Interviewer: The target is the MANSC domain of human Kunitz-type protease inhibitor 1: GVPGFVLDTNASVSNGATFLESPTVRRGWDCVRACCTTQNCNLALVELQPDRGEDAIAACFLINCLYEQNFVCKFAPREGFINY

The starting antibody Fv, numbered sequentially along each chain, is: VH: QVELVQSGAEVKKPGESLKISCKGSGYNINFESIGWVRQAPGKGLEWMGEIDLHYGTTEYSPSFQGQVTISADKSISTAYLQWSSLKASDTAMYYCARTWRIDRITDYWGQGTLVTVSS VL: DIALTQPASVSGSPGQSITISCTGTSSDVGRYDTISWYQQHPGKAPKLMIYEVSSRSSGVSNRFSGSKSGNTASLTISGLQAEDEADYYCSSYVDSLRIYVFGGGTKLTVL

Backbone model:
Amino acid sequence: GVPGFVLDTNASVSNGATFLESPTVRRGWDCVRACCTTQNCNLALVELQPDRGEDAIAACFLINCLYEQNFVCKFAPREGFINY
Amino acid sequence: QVELVQSGAEVKKPGESLKISCKGSGYNINFESIGWVRQAPGKGLEWMGEIDLHYGTTEYSPSFQGQVTISADKSISTAYLQWSSLKASDTAMYYCARTWRIDRITDYWGQGTLVTVSS
Amino acid sequence: DIALTQPASVSGSPGQSITISCTGTSSDVGRYDTISWYQQHPGKAPKLMIYEVSSRSSGVSNRFSGSKSGNTASLTISGLQAEDEADYYCSSYVDSLRIYVFGGGTKLTVL
């Protein structure tokens, strides 16, 4: 995973990104697995909890960053996230 | 196309209960939170708390913890702010606002609900 | 004590540039990359102008820019116009507490 970046929602939505699902999962790899079984998912964004790390994540966001076959998502530097 | 439409102005007496609403349209409930912001007459903005529309979890500012209840009915895309016993100091404009859960950006605000509490 | 401190008021003439500051009181006041700026005209709801310190919200004029230095974020409005007269608030997410904090607000007067 790629740590240290969060999705820029304003720019990404403007460029055509689609937000798919936010399943309740405990670990970062569960989020990755959920993306693999979700149609059109090509980004799994994991939010970490303070003091807990990857074994108890705060949130899982499944996103389609492809619009007209182009990767349109934009990111901003921010700690506490891992991108898969 | 996003809209947040709040319930109308309220005039109440101290000790009465009140529940005001914020109905959203054109948004993705799975990725959004609705926050509540107070603005007393002539004063600045104060963040009160928020509710995650997907999980139903709430966060409160320490200043408002135990003072109000934030809730939602996601079947009608509506968030609520509720007092069990109003005080005169609760007189203020109350805004709801949409926050993206992903990057924590609050990008759209409702029109406000004026609550007046007087004896 | 978590706060964002802004000047109470600033003023400028049409065509000038002005800057509004927003200073955190401690390292716990939002991470530097989470600063947003809101514009509020009298009787209206706030509008997001700048997020992530310097990113301009969609549809916002390039006369508005944001920056930070140390523990202070700044909103700069160039080419000041009469419609810029409003109250301006900075805000930040305080990650350790999972809450948002607003600055006290700055009234901009265009003379």

Designer: All structures and binding effects here are computed, not measured.

Interviewer: The first round is VH I102W/R104N. Ile102 nestles against target Leu7, Thr9, Phe19 and Phe61, and Arg104 forms a salt bridge with target Glu47. Does affinity rise?

Designer: No, predicted affinity drops sharply, and no reliable pose emerges. Tryptophan may be too bulky for that largely hydrophobic patch, or the salt bridge may matter.

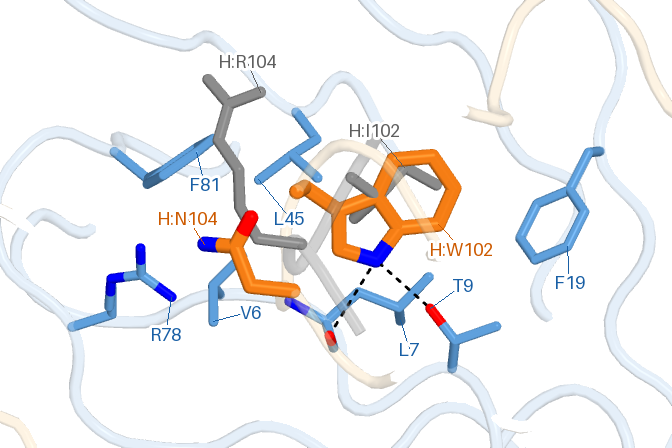
VH I102W/R104N, with old side chains gray, new ones orange, and target residues including Leu7, Thr9 and Phe19 blue. The close-ups each come from a single predicted structure, whose polar contacts are dashed; the discussion ignores those that don't recur across predictions.

Interviewer: Next is VH N30F with VL T34D/Y51K/S57T. VL Tyr51 hydrogen-bonds to target Asp8 and lies against Asp8 and Asn10; the others only graze the target. Is this an improvement?

Designer: No, a large predicted step backward, with no dependable pose. Lysine could complement target Asp8 in charge, but perhaps cannot replace the ring's packing.

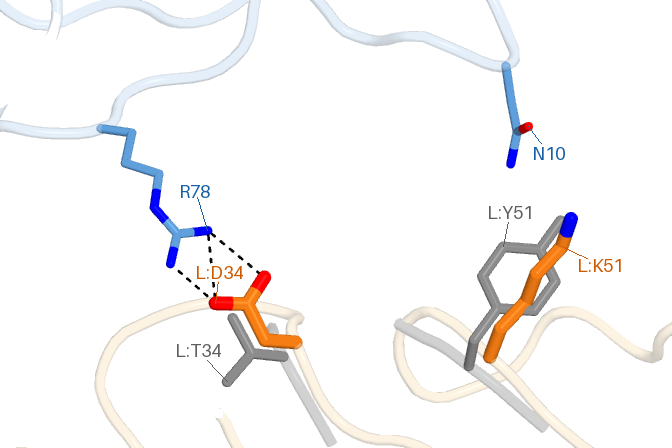
VL Y51K/T34D near target Asn10 and Arg78, with the old binder overlaid on the new pose.

Interviewer: Is VH I105Y with VL D33I tolerated? Both old residues brush target Arg78, and Asp33 also brushes target Pro77.

Designer: No, predicted affinity falls. The pose shifts: VH Tyr105 skims target Asp8 and Asn10, and VL Ile33 makes no lasting contact. VH Phe31 trades target Leu20 and Glu21 for Thr9 and Val13, and VH Asn28 loses its hydrogen bond to target Phe19. The new contacts apparently do not compensate.

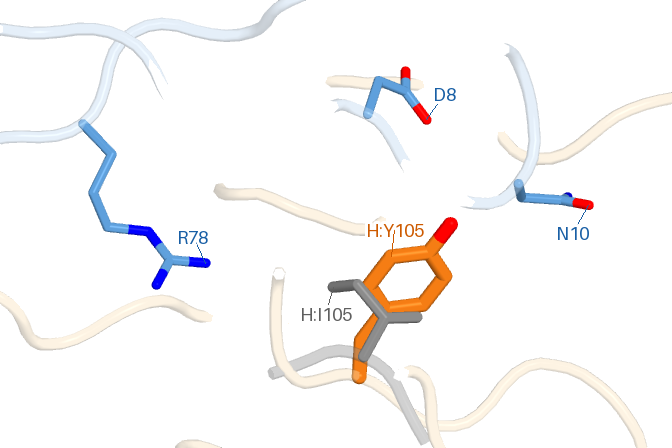
VH I105Y beside target Asp8, Asn10 and Arg78.

Interviewer: Now VH D103L with VL R31W. Asp103 touches target Val6, hydrogen-bonds to Thr9 and its backbone, and bonds through its own backbone to Arg78. Yet it sits near the like-charged target Asp8, as VL Arg31 does near target Arg78. Is there a gain?

Designer: No, modelled affinity falls steeply and the pose becomes uncertain. Leucine's side chain cannot hydrogen-bond, which may outweigh any relief from repulsion.

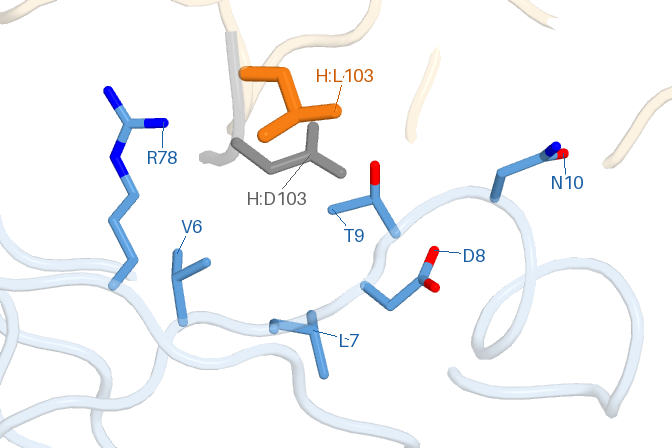
VH D103L among target Val6, Asp8, Thr9 and Arg78.

Interviewer: Does VH N30S/Y55V/D103V with VL R31H improve things? Besides those same two positions, it alters Asn30, which grazes target Ser22, and Tyr55, which hydrogen-bonds to that serine's backbone.

Designer: No, it is predicted to be far worse, without a trustworthy pose. Valine also lacks the polar atoms to engage target Thr9, though any of these swaps could contribute.

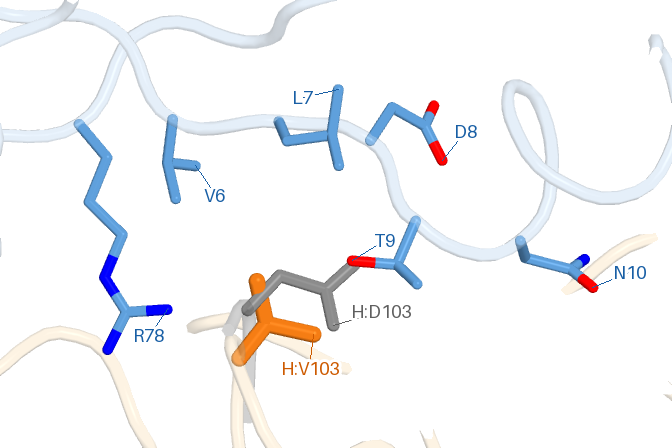
VH D103V with target Val6, Thr9 and Arg78.

Interviewer: Is VH N30A/Y55R/D103N with VL S55K tolerated? The VH positions again face target Ser22 and Thr9, while VL Ser55 has no stable contact.

Designer: No, computed affinity declines. VH Asn103 keeps a hydrogen bond to target Thr9 but loses the one to its backbone, a plausible cost. VH Arg55 bonds to target Ser22 and VL Lys55 pairs with target Asp8, but VH Asn28 and Ile102 lose their hold on target Phe19.

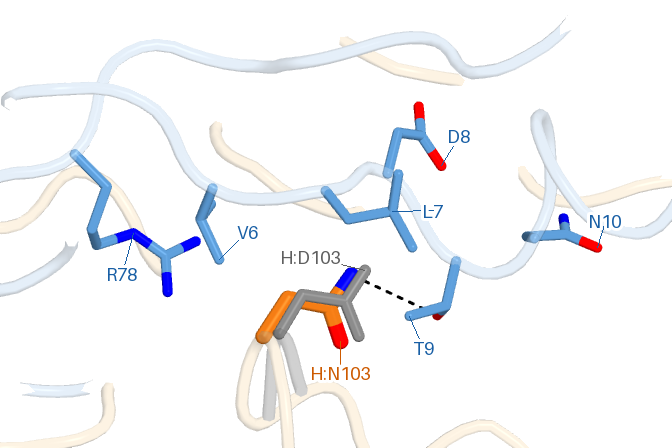
VH D103N near target Val6, Asp8 and Thr9.

Interviewer: Take VH S33P/R101Y/T106I with VL R31D. VH Arg101 hydrogen-bonds to target Ser22 and rests on Phe61, VH Ser33 and Thr106 have no steady contact, and VL Arg31 neighbours target Arg78. Does affinity increase?

Designer: No, it is expected to fall greatly, and the binder cannot be placed reliably. Tyrosine may lack the reach and charge needed here, or proline may distort its loop.

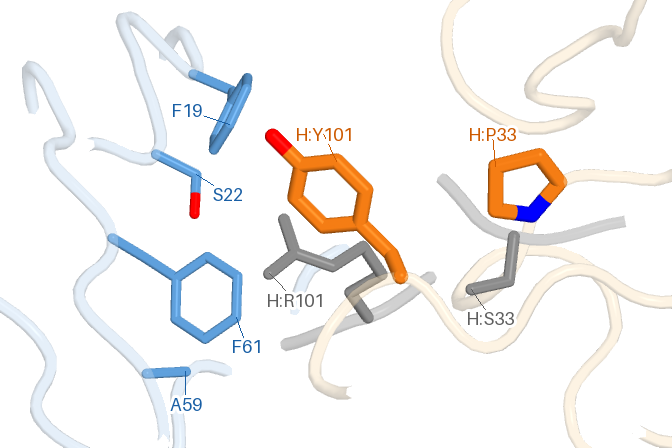
VH R101Y/S33P with target Phe19, Ser22 and Phe61.

Interviewer: Does VH N30A/E32V/Y55R with VL R31D beat the working design? Asn30 and Tyr55 meet target Ser22, Glu32 has no regular partner, and Arg31 lies near target Arg78.

Designer: No, they are predicted to be roughly equal, so the starting design stays. VH Arg55 bonds to target Ser22, while VH Arg101 leaves that serine for target Glu47. VH Val32 and VL Asp31 make no steady contact. This hints that D103N or S55K, more than N30A/Y55R, caused the loss in round six.

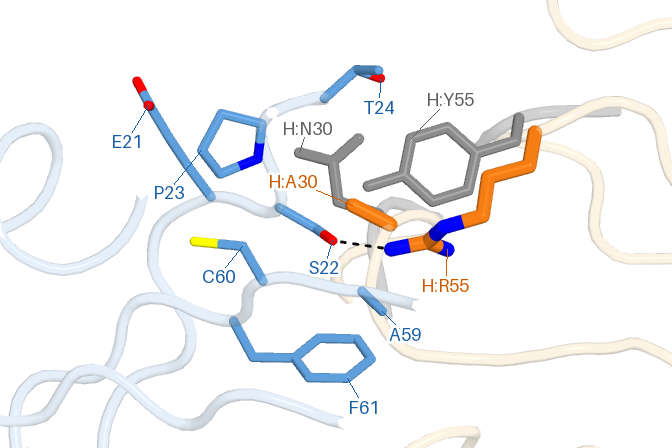
VH Y55R/N30A around target Glu21, Ser22 and Phe61.

Interviewer: Is VH N30A/D103T tolerated, changing the light touch on target Ser22 and the hydrogen bonds to target Thr9?

Designer: No, the predicted loss is large, with no credible pose. Since N30A was part of the neutral round, suspicion falls on Thr103. A hydroxyl seems a poor substitute for aspartate's carboxylate.

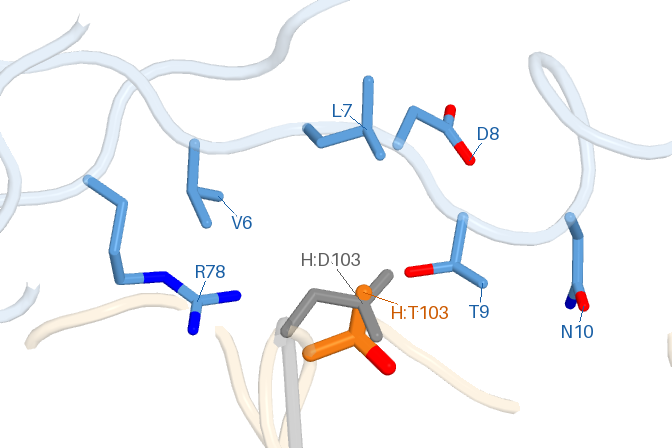
VH D103T beside target Asp8, Thr9 and Arg78.

Interviewer: Next, VH Y55L/W100M/I102W with VL D95F. Tyr55 bonds to target Ser22, Trp100 and Ile102 both cover target Thr9 and Phe19, and Asp95 has no stable contact. Is affinity gained?

Designer: No, modelled affinity is much lower and the pose is unresolved. Both designs containing Trp102 fare badly, consistent with crowding, although neither isolates it.

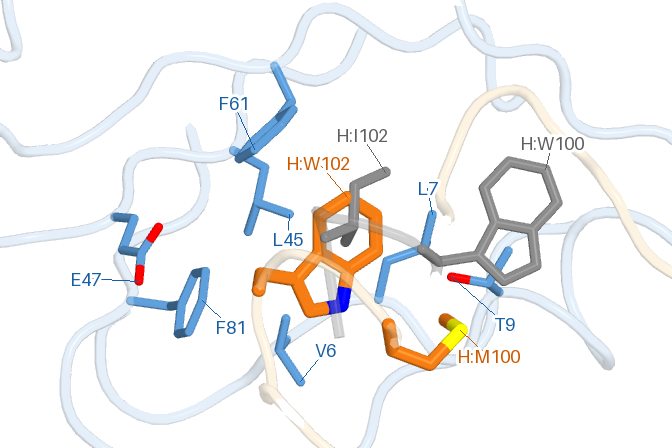
VH I102W/W100M against target Leu7, Thr9 and Phe61.

Interviewer: Is VH Y55T with VL D95M an improvement? Again, Tyr55 bonds to the backbone of target Ser22, and Asp95 lacks a partner.

Designer: Yes, a predicted improvement, and it becomes the working design. VH Thr55 has no steady contact, and VL Met95 just reaches target Arg78 and Glu79. Elsewhere, VL Ser57 and Ser58 gain hydrogen bonds to target Asn10. The benefit may be indirect, since the swapped residues' own contacts hardly explain it.

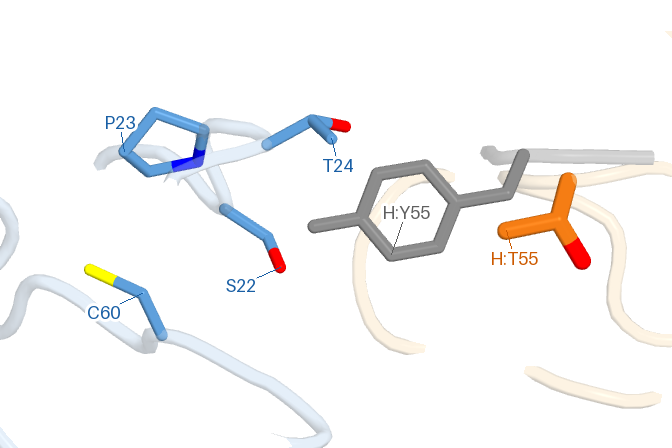
VH Y55T near target Ser22, Pro23 and Thr24.

Interviewer: Does that design tolerate VH I102F with VL S58L? Ile102 occupies the hydrophobic patch, and Ser58 hydrogen-bonds to target Ser14 and, through its backbone, Asn10.

Designer: No, predicted affinity plunges, leaving no convincing pose. Another aromatic may fit poorly at VH 102, but leucine also removes a hydrogen-bonding hydroxyl at VL 58.

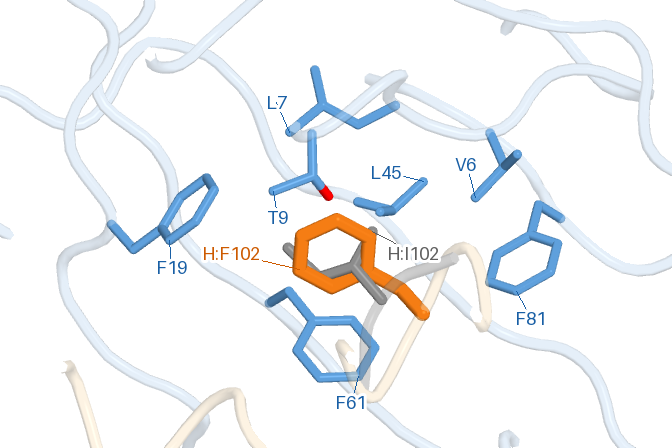
VH I102F among target Leu7, Phe19 and Phe61.

Interviewer: Now VH I29F/N30K/L53F with VL S55K. Asn30 grazes target Ser22, Ser55 grazes target Asp8, and the others have no lasting contact. Does affinity rise?

Designer: No, computed affinity slips slightly. VH Lys30 forms a salt bridge with target Glu21, and VL Lys55 pairs with target Asp8 and bonds to the Phe75 backbone. Neither new phenylalanine engages the target, and VL Ser57 loses its bond to target Asn10, which may help offset the gains.

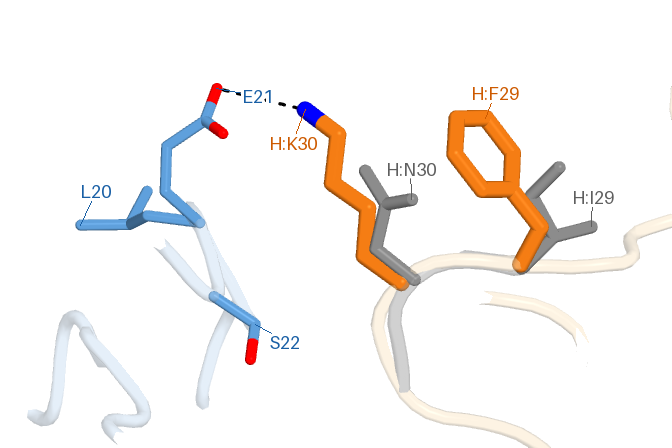
VH N30K/I29F beside target Leu20, Glu21 and Ser22.

Interviewer: Is VH I29F/S33L/T55R with VL S55K better than the working design? Of the old residues, only VL Ser55 touches the target, lightly, at Asp8.

Designer: No, a predicted step backward. VL Lys55 again engages target Asp8 and Phe75, but the new VH residues find no steady partners. VH Phe31 loses target Leu20 and Glu21, and VH His54 loses its bond to target Ser22. Phe29, shared with the previous round, may disturb its loop.

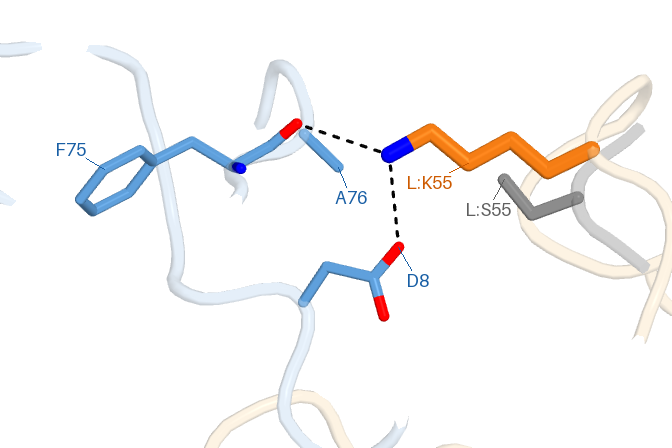
VL S55K with target Asp8, Phe75 and Ala76.

Interviewer: Is VH L53F/T55R with VL S55K/Y100H tolerated? Once more, the only existing contact is VL Ser55 brushing target Asp8.

Designer: Yes, and predicted affinity even improves slightly, so all four swaps carry forward. VH Arg55 hydrogen-bonds to the backbone of target Ala58, and VL Lys55 bridges to target Asp8; the other two make no stable contact. Those polar links probably help, though Lys55 also appears in losing designs.

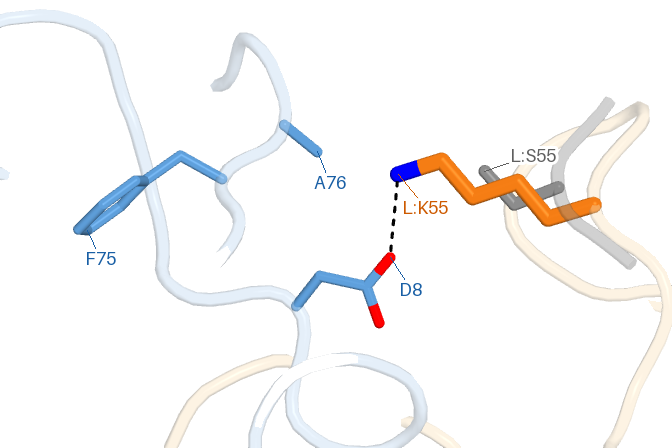
VL S55K near target Asp8, Phe75 and Ala76.

Interviewer: Next is VH N30K/S33L with VL D33N/M95D. Asn30 skims target Ser22, Ser33 has no partner, Asp33 skims target Arg78, and Met95 now rests against that arginine. Is there a gain?

Designer: Yes, a slight predicted gain, making this the working design. VH Lys30 lies along target Glu21 in a salt bridge, VH Arg101 switches from target Ser22 to Glu47, and VL Thr34 hydrogen-bonds to target Arg78. Neither position 33 holds a contact. The new pairings may outweigh having VL Asp95 near the like-charged target Glu47.

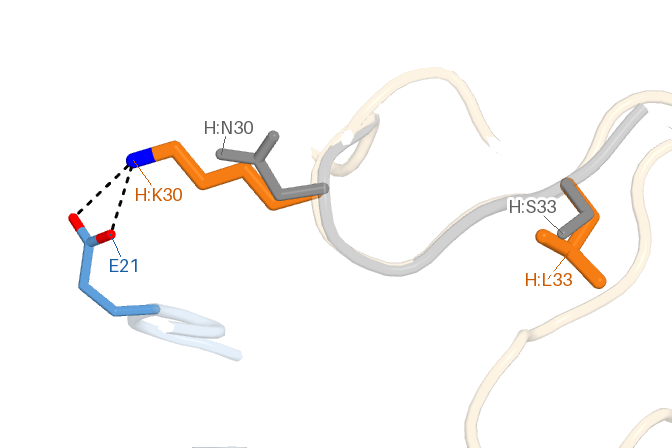
VH N30K/S33L with target Glu21.

Interviewer: Does VH H54R/I102L/D103K with VL K55N improve on it? His54 touches target Ser22 and bonds to its backbone, Ile102 fills the hydrophobic patch, Asp103 bonds to target Thr9, and Lys55 pairs with target Asp8.

Designer: No, it is predicted to be far worse, with no reliable pose. Several central contacts change together, so blame cannot be assigned, but offering target Asp8 a positive charge from VH 103 does not rescue the combination.

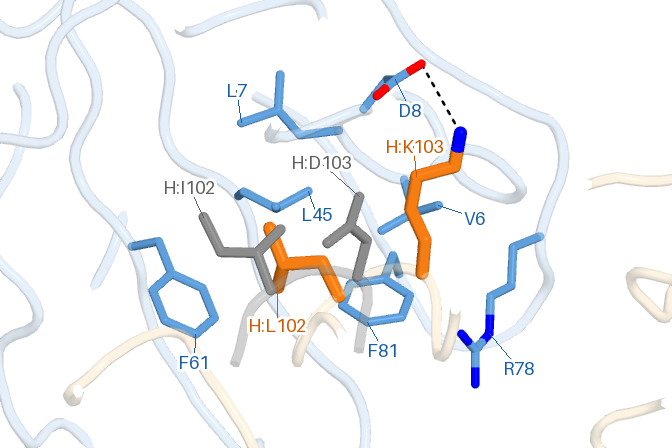
VH I102L/D103K among target Leu7, Asp8, Phe61 and Arg78.

Interviewer: Which design is best overall?

Designer: The one from round sixteen, predicted to be far better than the start. It carries VH N30K/S33L/L53F/Y55R and VL D33N/S55K/Y100H, with VL 95 back at aspartate: VH: QVELVQSGAEVKKPGESLKISCKGSGYNIKFELIGWVRQAPGKGLEWMGEIDFHRGTTEYSPSFQGQVTISADKSISTAYLQWSSLKASDTAMYYCARTWRIDRITDYWGQGTLVTVSS VL: DIALTQPASVSGSPGQSITISCTGTSSDVGRYNTISWYQQHPGKAPKLMIYEVSKRSSGVSNRFSGSKSGNTASLTISGLQAEDEADYYCSSYVDSLRIHVFGGGTKLTVL

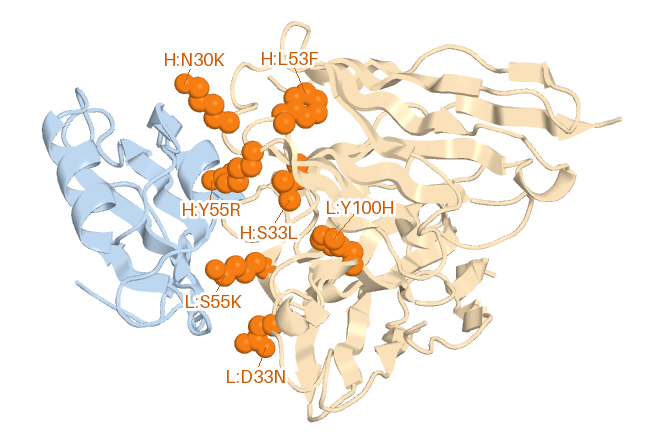
The whole final complex, with the target pale blue, the binder pale orange, and side chains that differ from the start as orange spheres.

Interviewer: What does this target want from a binder?

Designer: The predictions favor a preserved hydrophobic centre: aromatic VH Phe31 and Trp100 and branched Ile102, together covering the target's surface around Leu7, Thr9, Phe19 and Phe61. Beside it, they favor VH Asp103 hydrogen-bonding to target Thr9, despite the nearby negative charge.

Around that centre, they favor complementary charges: VH Lys30 for target Glu21, VH Arg101 for target Glu47, VL Lys55 for target Asp8, and VL Glu52 for target Arg78. Hydrogen bonds complete the final model, from VH His54 and Arg55 to target Ser22, VL Tyr51 to target Asp8, and VL Thr34 to target Arg78.

They disfavor every tested design that replaces VH Ile102 or Asp103, or puts phenylalanine at VH 29, although those swaps always come with others. The modelled gains come from the edges, where even a new salt bridge seems to pay only if the surrounding fit holds.